# Side-chain changes in an antibody against an LprI-domain protein

The starting design is an antibody Fv that sits on a largely helical surface of its target, a lysozyme inhibitor LprI N-terminal domain-containing protein.

Target: MIMTRTTTTGLGFAILLIAANLAQAASFDCDSKELKADEKAICDNRALNDADVKMVTTFELLSGLLAMGSRGTLQDEQTAWLKKRQECGADATCIKAAYDERLKQLGESYKNINRPL

Starting design: VH: EVQLVESGGGLVQPGGSLRLSCAASGFPFSSKDMNWVRQAPGKGLEWVGEILTTRLGGTTHYAESVKGRFTISRDDSKNSLYLQMNSLKTEDTAVYYCARLGFTYSGLSGDYYAFAPWGQGTTVTVSS VL: DIVMTQTPLSLSVTPGQPASISCKSSQSLLDPFGHTALNWVLQKPGQSPQRLIYEASKRYSGVPDRFSGSGSGTDFTLKISRVEAEDVGVYYCMQIAGDATFGQGTKLEIK

A model of the two together, with the target as the first chain:
């Protein structure tokens, strides 16, 4: 009984950290009962889930570095891109291509911020 | 259609408090940073402050003239933006507007940004 | 903060004649996306502000084509090719390259 409580407490701390990271890093809740086809495919595919974590993390960091107008532009671009990803349905190849494109766009935007002076 | 409706204005004495509300509809409110802008009688427009999306931590920024006295908050479940104004001064007398910032990219929507649309505002009068 | 300076502060124009309003910023308004973060807003008498121009030169839907914006860097201009009675009001330039700031406003009157 102590072992179960200790394992649950250890897993609870890891689950709390993992749940906080998953809740923050994933752009949507994989435990939702209303997942769309693309969202379910992402949740069921480790590589697509990893791509979503990277995309959301990059987007959030970029948003924090941008001034008001540029932040607004980035948010509108994100909304438009999400619609394109949703059009993929459950097609994992389509979804992966969407993430590759978005990560490239976000990377270019980041490089523009880091230009000297 | 995108709509922003301000409310909660009124007459208050110096040192008093008021809470303004802004009801938003017609756009994904939780995905947008929100702002307050004010206009004193016979004067120009002045930015008051902003609140970022909850995903970005709900971080707030304020104009120096209101910092420490005003607090912006949001409730995404109600599509609502708030301005808590404390320690009010006569120079805070103004019409207060809430504003969304956003921007159409590559013709993917018909929305056009800066601060748009503008509501009718809500009037705050600080007088003894 | 980015300071926005408008000139003139008041303008009286005969109907049918052109009008020109200058806006200067204390620093470049070019953002990392290559957009110029300069807008023009009109406030007609007794009304809330309304949008006119974004990205220095692009008209919002429903804005007459007699309104045109131009400029880059720190110097911007709003032109009205033929002023009409409905154009009366106060014109503001506004930047969103940083925390938003407005010019002082230019009051346009018919005379």
């Amino acid at each position: 009984m102590i072992m179960t409580r200790t394992t649950t407490t250890g897993l609870g701390f890891a689950i709390l950290l993992i749940a906080a990271n998953l809740a923050q890093a994933a752009s949507f809740d994989c435990d939702s009962k209303e997942l769309k086809a693309d969202e379910k495919a992402i949740c069921d595919n480790r590589a697509l889930n990893d791509a979503d974590v990277k995309m959301v993390t990059t987007f959030e960091l970029l948003s924090g570095l941008l001034a008001m107008g540029s932040r607004g532009t980035l948010q509108d671009e994100q909304t438009a891109w999400l619609k394109k990803r949703q059009e993929c349905g459950a097609d994992a190849t389509c979804i992966k291509a969407a993430y590759d494109e978005r990560l490239k766009q976000l990377g270019e935007s980041y490089k523009n911020i880091n230009r000297p002076l | 259609e995108v709509q922003l409706v301000e409310s909660g204005g009124g007459l208050v004495q110096p040192g008093g408090s008021l809470r303004l509300s802004c009801a938003a509809s017609g756009f994904p409110f939780s995905s947008k940073d929100m702002n307050w802008v004010r206009q004193a009688p016979g004067k120009g427009l002045e930015w008051v402050g902003e609140i970022l999306t909850t995903r970005l931590g709900g971080t707030t920024h304020y104009a120096e003239s209101v910092k420490g006295r005003f607090t912006i908050s949001r409730d995404d479940s109600k599509n609502s933006l708030y301005l808590q104004m404390n320690s009010l001064k006569t120079e805070d007398t103004a019409v207060y507007y809430c504003a969304r910032l956003g921007f159409t990219y590559s013709g993917l929507s018909g929305d056009y940004y800066a601060f748009a649309p503008w509501g009718q505002g809500t009037t705050v009068t600080v007088s003894s | 903060d980015i300071v926005m300076t408008q000139t003139p502060l008041s303008l009286s124009v005969t109907p049918g004649q052109p009008a020109s309003i200058s806006c200067k910023s204390s620093q470049s308004l070019l953002d990392p996306f290559g957009h110029t973060a300069l807008n023009w807003v009109l406030q007609k008498p007794g009304q809330s502000p309304q949008r006119l121009i974004y990205e220095a030169s692009k008209r919002y839907s429903g804005v007459p084509d007699r309104f045109s914006g131009s400029g880059s860097g720190t110097d911007f201009t709003l032109k009205i090719s033929r002023v009409e009675a409905e154009d009366v009001g106060v014109y503001y330039c506004m930047q969103i390259a940083g925390d938003a700031t407005f010019g002082q406003g230019t009051k346009l009157e018919i005379k």

Numbering runs sequentially along each chain. Heavy-chain W47, L101 and F115 join light-chain I96 and A100 around target M68. Heavy-chain D33 and E50 form salt bridges with target R71, while light-chain P32 and F33 cover a patch including target L66 and I113. All structures and outcomes here come from computation rather than measurement.

## Heavy-chain F115L

F115L, in CDR-H3, is predicted to stabilize the complex and is carried forward. The phenylalanine rests against target M68, whereas leucine has no lasting target contact. The antibody shifts: heavy-chain K32 gains hydrogen bonds to target Q75 and T79, and heavy-chain P28 meets T79, while the light chain gives up contacts with target T73, L74 and N112. The benefit probably comes from this repositioning.

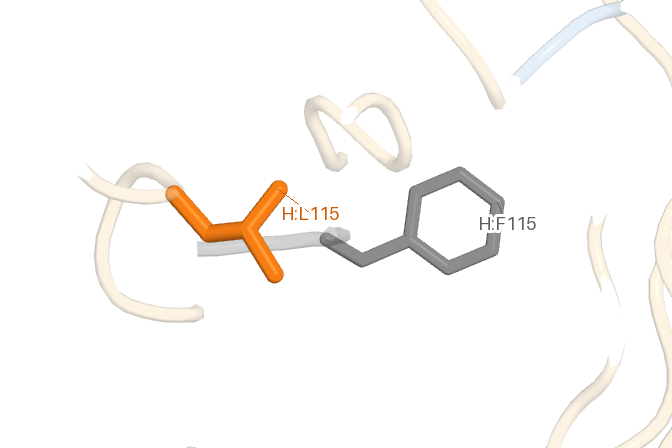
Heavy-chain F115L, with the old binder laid onto the new pose; old side chains are gray, new ones orange, and target residues, when near enough to draw, blue. The close-ups each come from a single predicted structure, whose polar contacts are dashed; the description keeps to bonds found in a majority of the models.

## Light-chain P32R

P32R, in CDR-L1, ranks level with the best design so far, so proline stays. Arginine preserves the contact with target I113 and adds a hydrogen bond to the target L65 backbone, a gain perhaps offset by losing proline's rigidity.

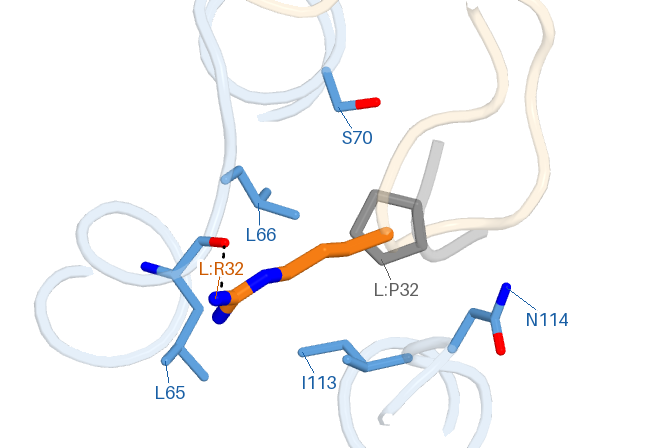
Light-chain P32R beside target L65, L66 and I113.

## Heavy-chain Y105F

Y105F, in CDR-H3, leaves predicted binding about the same and is not retained. Tyrosine lies against target T73, while phenylalanine only grazes target E77. With other contacts both gained and lost, the hydroxyl appears dispensable.

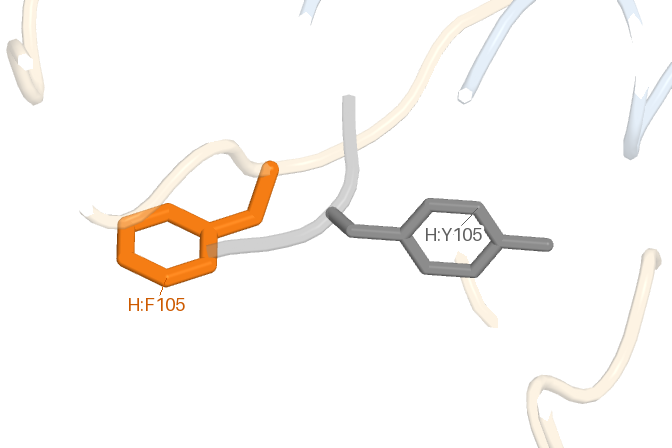
Heavy-chain Y105F, with the old binder laid onto the new pose.

## Light-chain A97V

A97V, in CDR-L3, makes no clear difference to the ranking, and alanine remains. Both residues merely brush target A67, so the extra hydrophobic bulk seems to find little to bury.

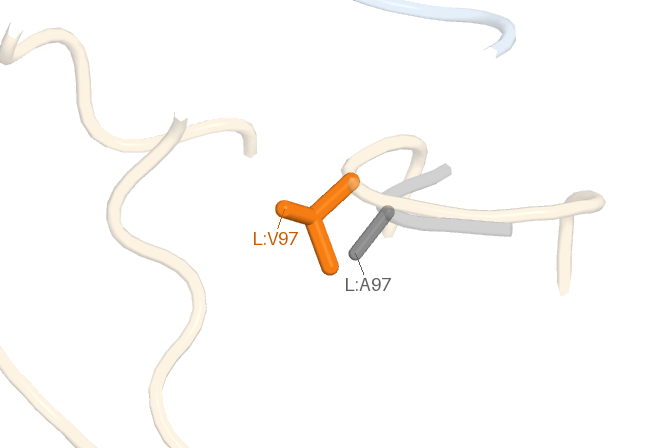
Close-up of light-chain A97V.

## Light-chain D99M

With D99M, also in CDR-L3, predicted binding is weaker, and aspartate is kept. Neither side chain does more than skim target M68, so local contacts do not explain the result. The cost may be indirect, since heavy-chain K32 and R55 lose hydrogen bonds to the target backbone at Q75 and A26.

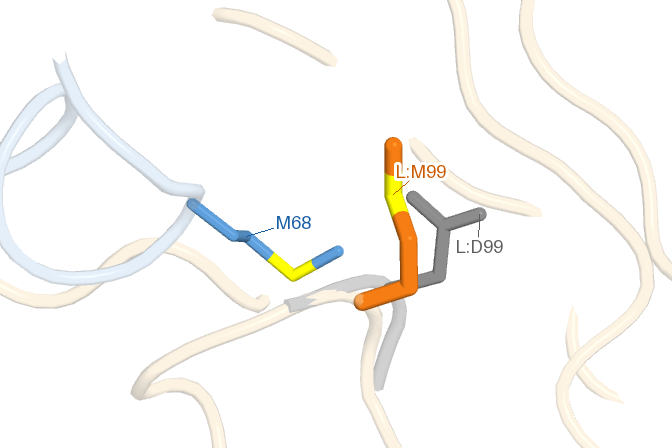
Light-chain D99M near target M68.

## Heavy-chain S31T

S31T, in CDR-H1, scores on a par with the best design so far and is set aside. Serine and threonine both sit at the fringe of target Q75 and T79, and the added methyl group makes no new contact.

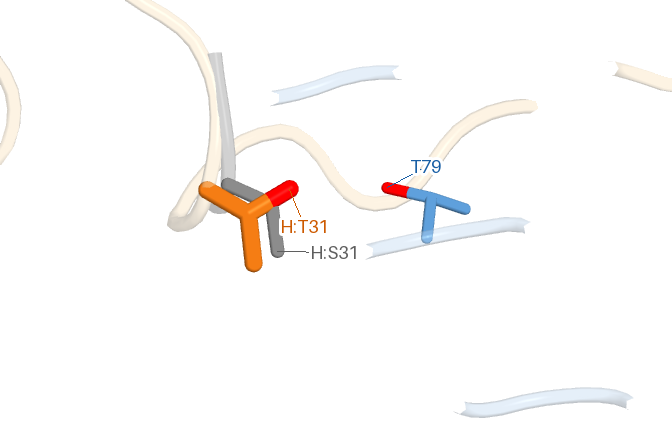
Heavy-chain S31T near target T79.

## Heavy-chain F103G/S106R

The CDR-H3 pair F103G/S106R is predicted to boost binding, and both mutations are adopted. Phenylalanine contacts target G69 and hydrogen-bonds through its backbone to target T73; glycine touches this helix only lightly. Neither serine nor arginine at position 106 holds a consistent target contact in this step. Glycine may relax the loop, and arginine may suit the negative charge of target D76 and E77, but neither mutation can be credited alone.

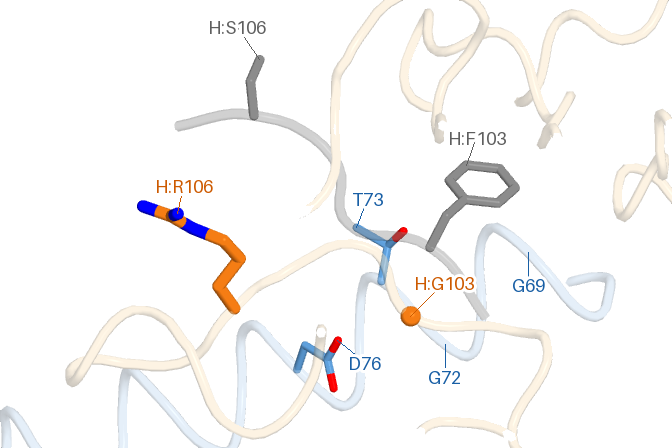
Heavy-chain F103G/S106R with target G69, G72, T73 and D76.

## Heavy-chain L52V/T104S

L52V/T104S ranks neither higher nor lower and is not kept. In CDR-H2, the shorter valine largely withdraws from target R71, which leucine lies against. In CDR-H3, serine retains threonine's hydrogen bond to target D76, plausibly because it comes from the antibody backbone.

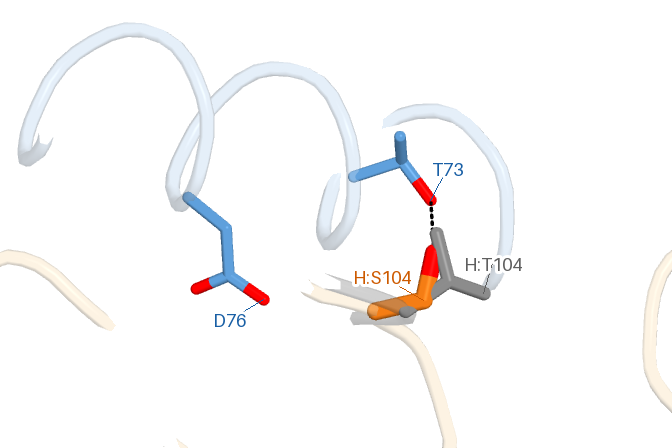
Heavy-chain T104S beside target T73 and D76.

## Light-chain F33H

F33H, in CDR-L1, is predicted to diminish binding sharply, so phenylalanine stays. Its ring spans target L66, S70 and S109, whereas histidine meets target L66 and I113. Light-chain P32 also loses its contact with I113, and heavy-chain R55 and R100 lose hydrogen bonds to the target backbone. A smaller, more polar ring probably covers this partly hydrophobic patch poorly.

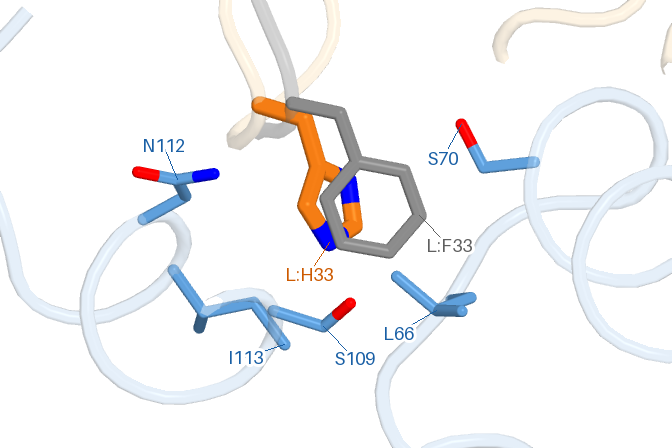
Light-chain F33H among target L66, S70, S109 and I113, with the old binder laid onto the new pose.

## Heavy-chain T104N

Predicted binding holds steady with T104N, and threonine is retained. Asparagine loses the backbone hydrogen bond to target D76, but neighbouring heavy-chain Y105 settles against target E77, which may compensate.

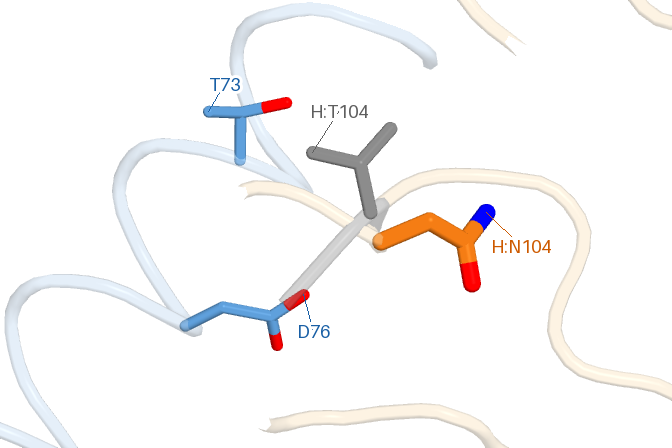
Heavy-chain T104N beside target T73 and D76.

## Heavy-chain R100Y

R100Y, in CDR-H3, roughly ties with the best design so far and is not adopted. Arginine forms a salt bridge with target D76 and a hydrogen bond to the target G72 backbone. Tyrosine replaces these with a hydrogen bond to D76, while light-chain F33 gains contact with target N112, apparently an even exchange.

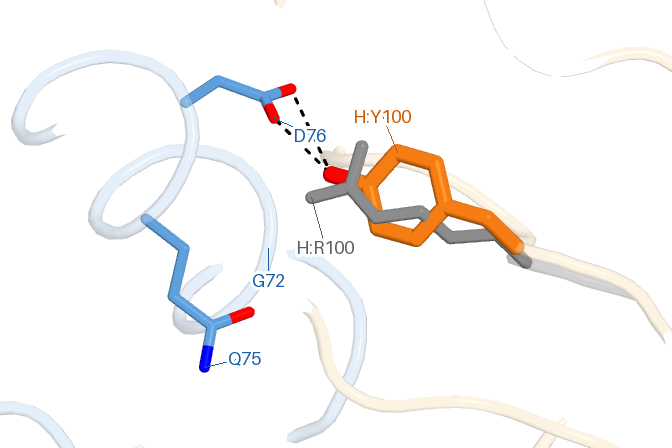
Heavy-chain R100Y with target G72, Q75 and D76.

## Light-chain I96K

I96K, in CDR-L3, scores far below the best design so far and is discarded. Isoleucine fits against target M68 and G69, with a hydrogen bond between its backbone and that of G69. The lysine variant cannot be placed reliably on the target, so its contacts are unknown. A charge in the hydrophobic cluster around M68 is a likely cause.

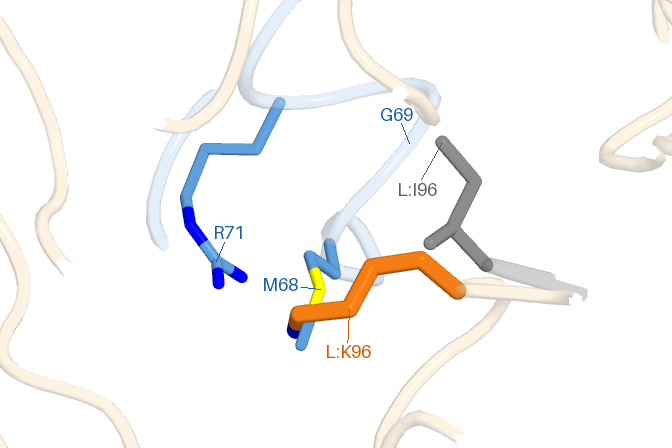
Light-chain I96K, laid onto the earlier design's pose, with target M68, G69 and R71.

## Light-chain A37M

A37M, in CDR-L1, ranks higher and is carried forward. Alanine makes no persistent target contact, but methionine reaches target G69, although light-chain F33 loses contact with target S70. Glycine leaves the helix backbone exposed, and a long, flexible, nonpolar side chain may fill the space above it.

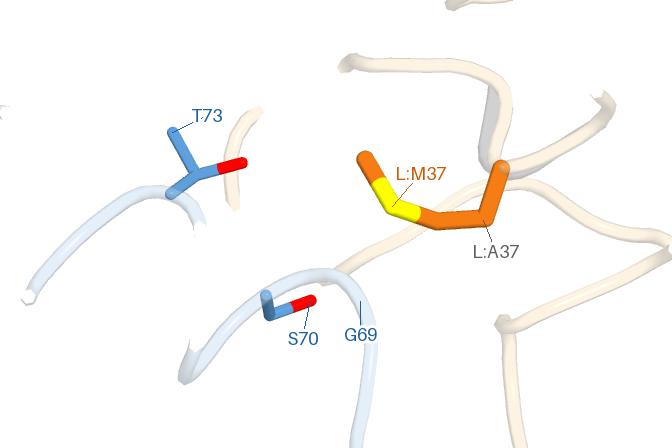
Light-chain A37M with target G69, S70 and T73.

## Heavy-chain D33F

D33F, in CDR-H1, is predicted to destabilize the complex, and aspartate remains. Aspartate forms a salt bridge with target R71 and hydrogen bonds with target Q75. Phenylalanine touches both residues but makes none of these bonds, and heavy-chain R100 loses its bond to target G72. New contacts from heavy-chain S31 and E50 apparently cannot replace the polar network.

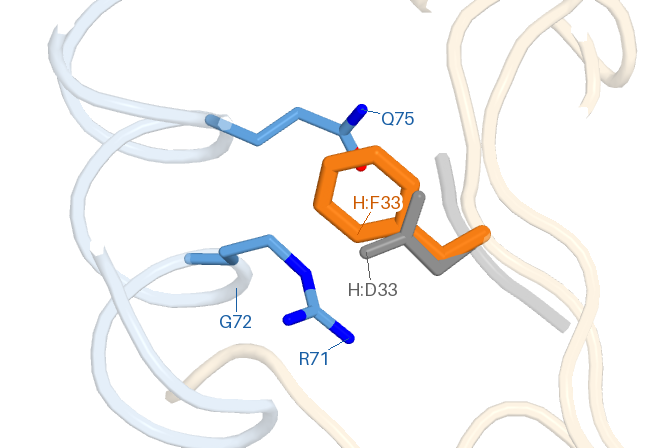
Heavy-chain D33F with target R71, G72 and Q75.

## The final design

The best design overall combines heavy-chain F103G/S106R/F115L with light-chain A37M. It ranks far above the start, and its interface is confidently predicted. In this model, heavy-chain R106 lies against target T73 and forms a salt bridge with target E77.

Final design: VH: EVQLVESGGGLVQPGGSLRLSCAASGFPFSSKDMNWVRQAPGKGLEWVGEILTTRLGGTTHYAESVKGRFTISRDDSKNSLYLQMNSLKTEDTAVYYCARLGGTYRGLSGDYYALAPWGQGTTVTVSS VL: DIVMTQTPLSLSVTPGQPASISCKSSQSLLDPFGHTMLNWVLQKPGQSPQRLIYEASKRYSGVPDRFSGSGSGTDFTLKISRVEAEDVGVYYCMQIAGDATFGQGTKLEIK

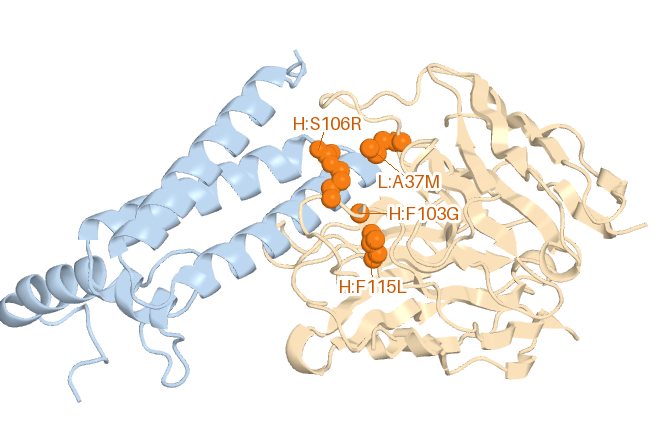
The final complex, with the target pale blue, the antibody pale orange and side chains that differ from the start as orange spheres.

## What this target wants

The predictions favor nonpolar cover for target M68 and G69, supplied by heavy-chain W47 and L101 and light-chain M37, I96 and A100. They also favor a hydrophobic ring at light-chain position 33, over target L66 and I113. Around this core, charges are complementary: heavy-chain D33 and E50 face target R71, heavy-chain R55 faces target E60, and heavy-chain K32, R100 and R106 face target D76 and E77, though tyrosine serves about as well at position 100.

In CDR-H3, the models prefer leucine to phenylalanine at 115, and glycine at 103 together with arginine at 106. Conservative changes at heavy-chain 31, 104 and 105 or light-chain 97 offer little. The predictions argue against lysine at light-chain 96, histidine at light-chain 33, and the hydrophobic replacements tried at heavy-chain D33 and light-chain D99, even though D99 scarcely meets the target.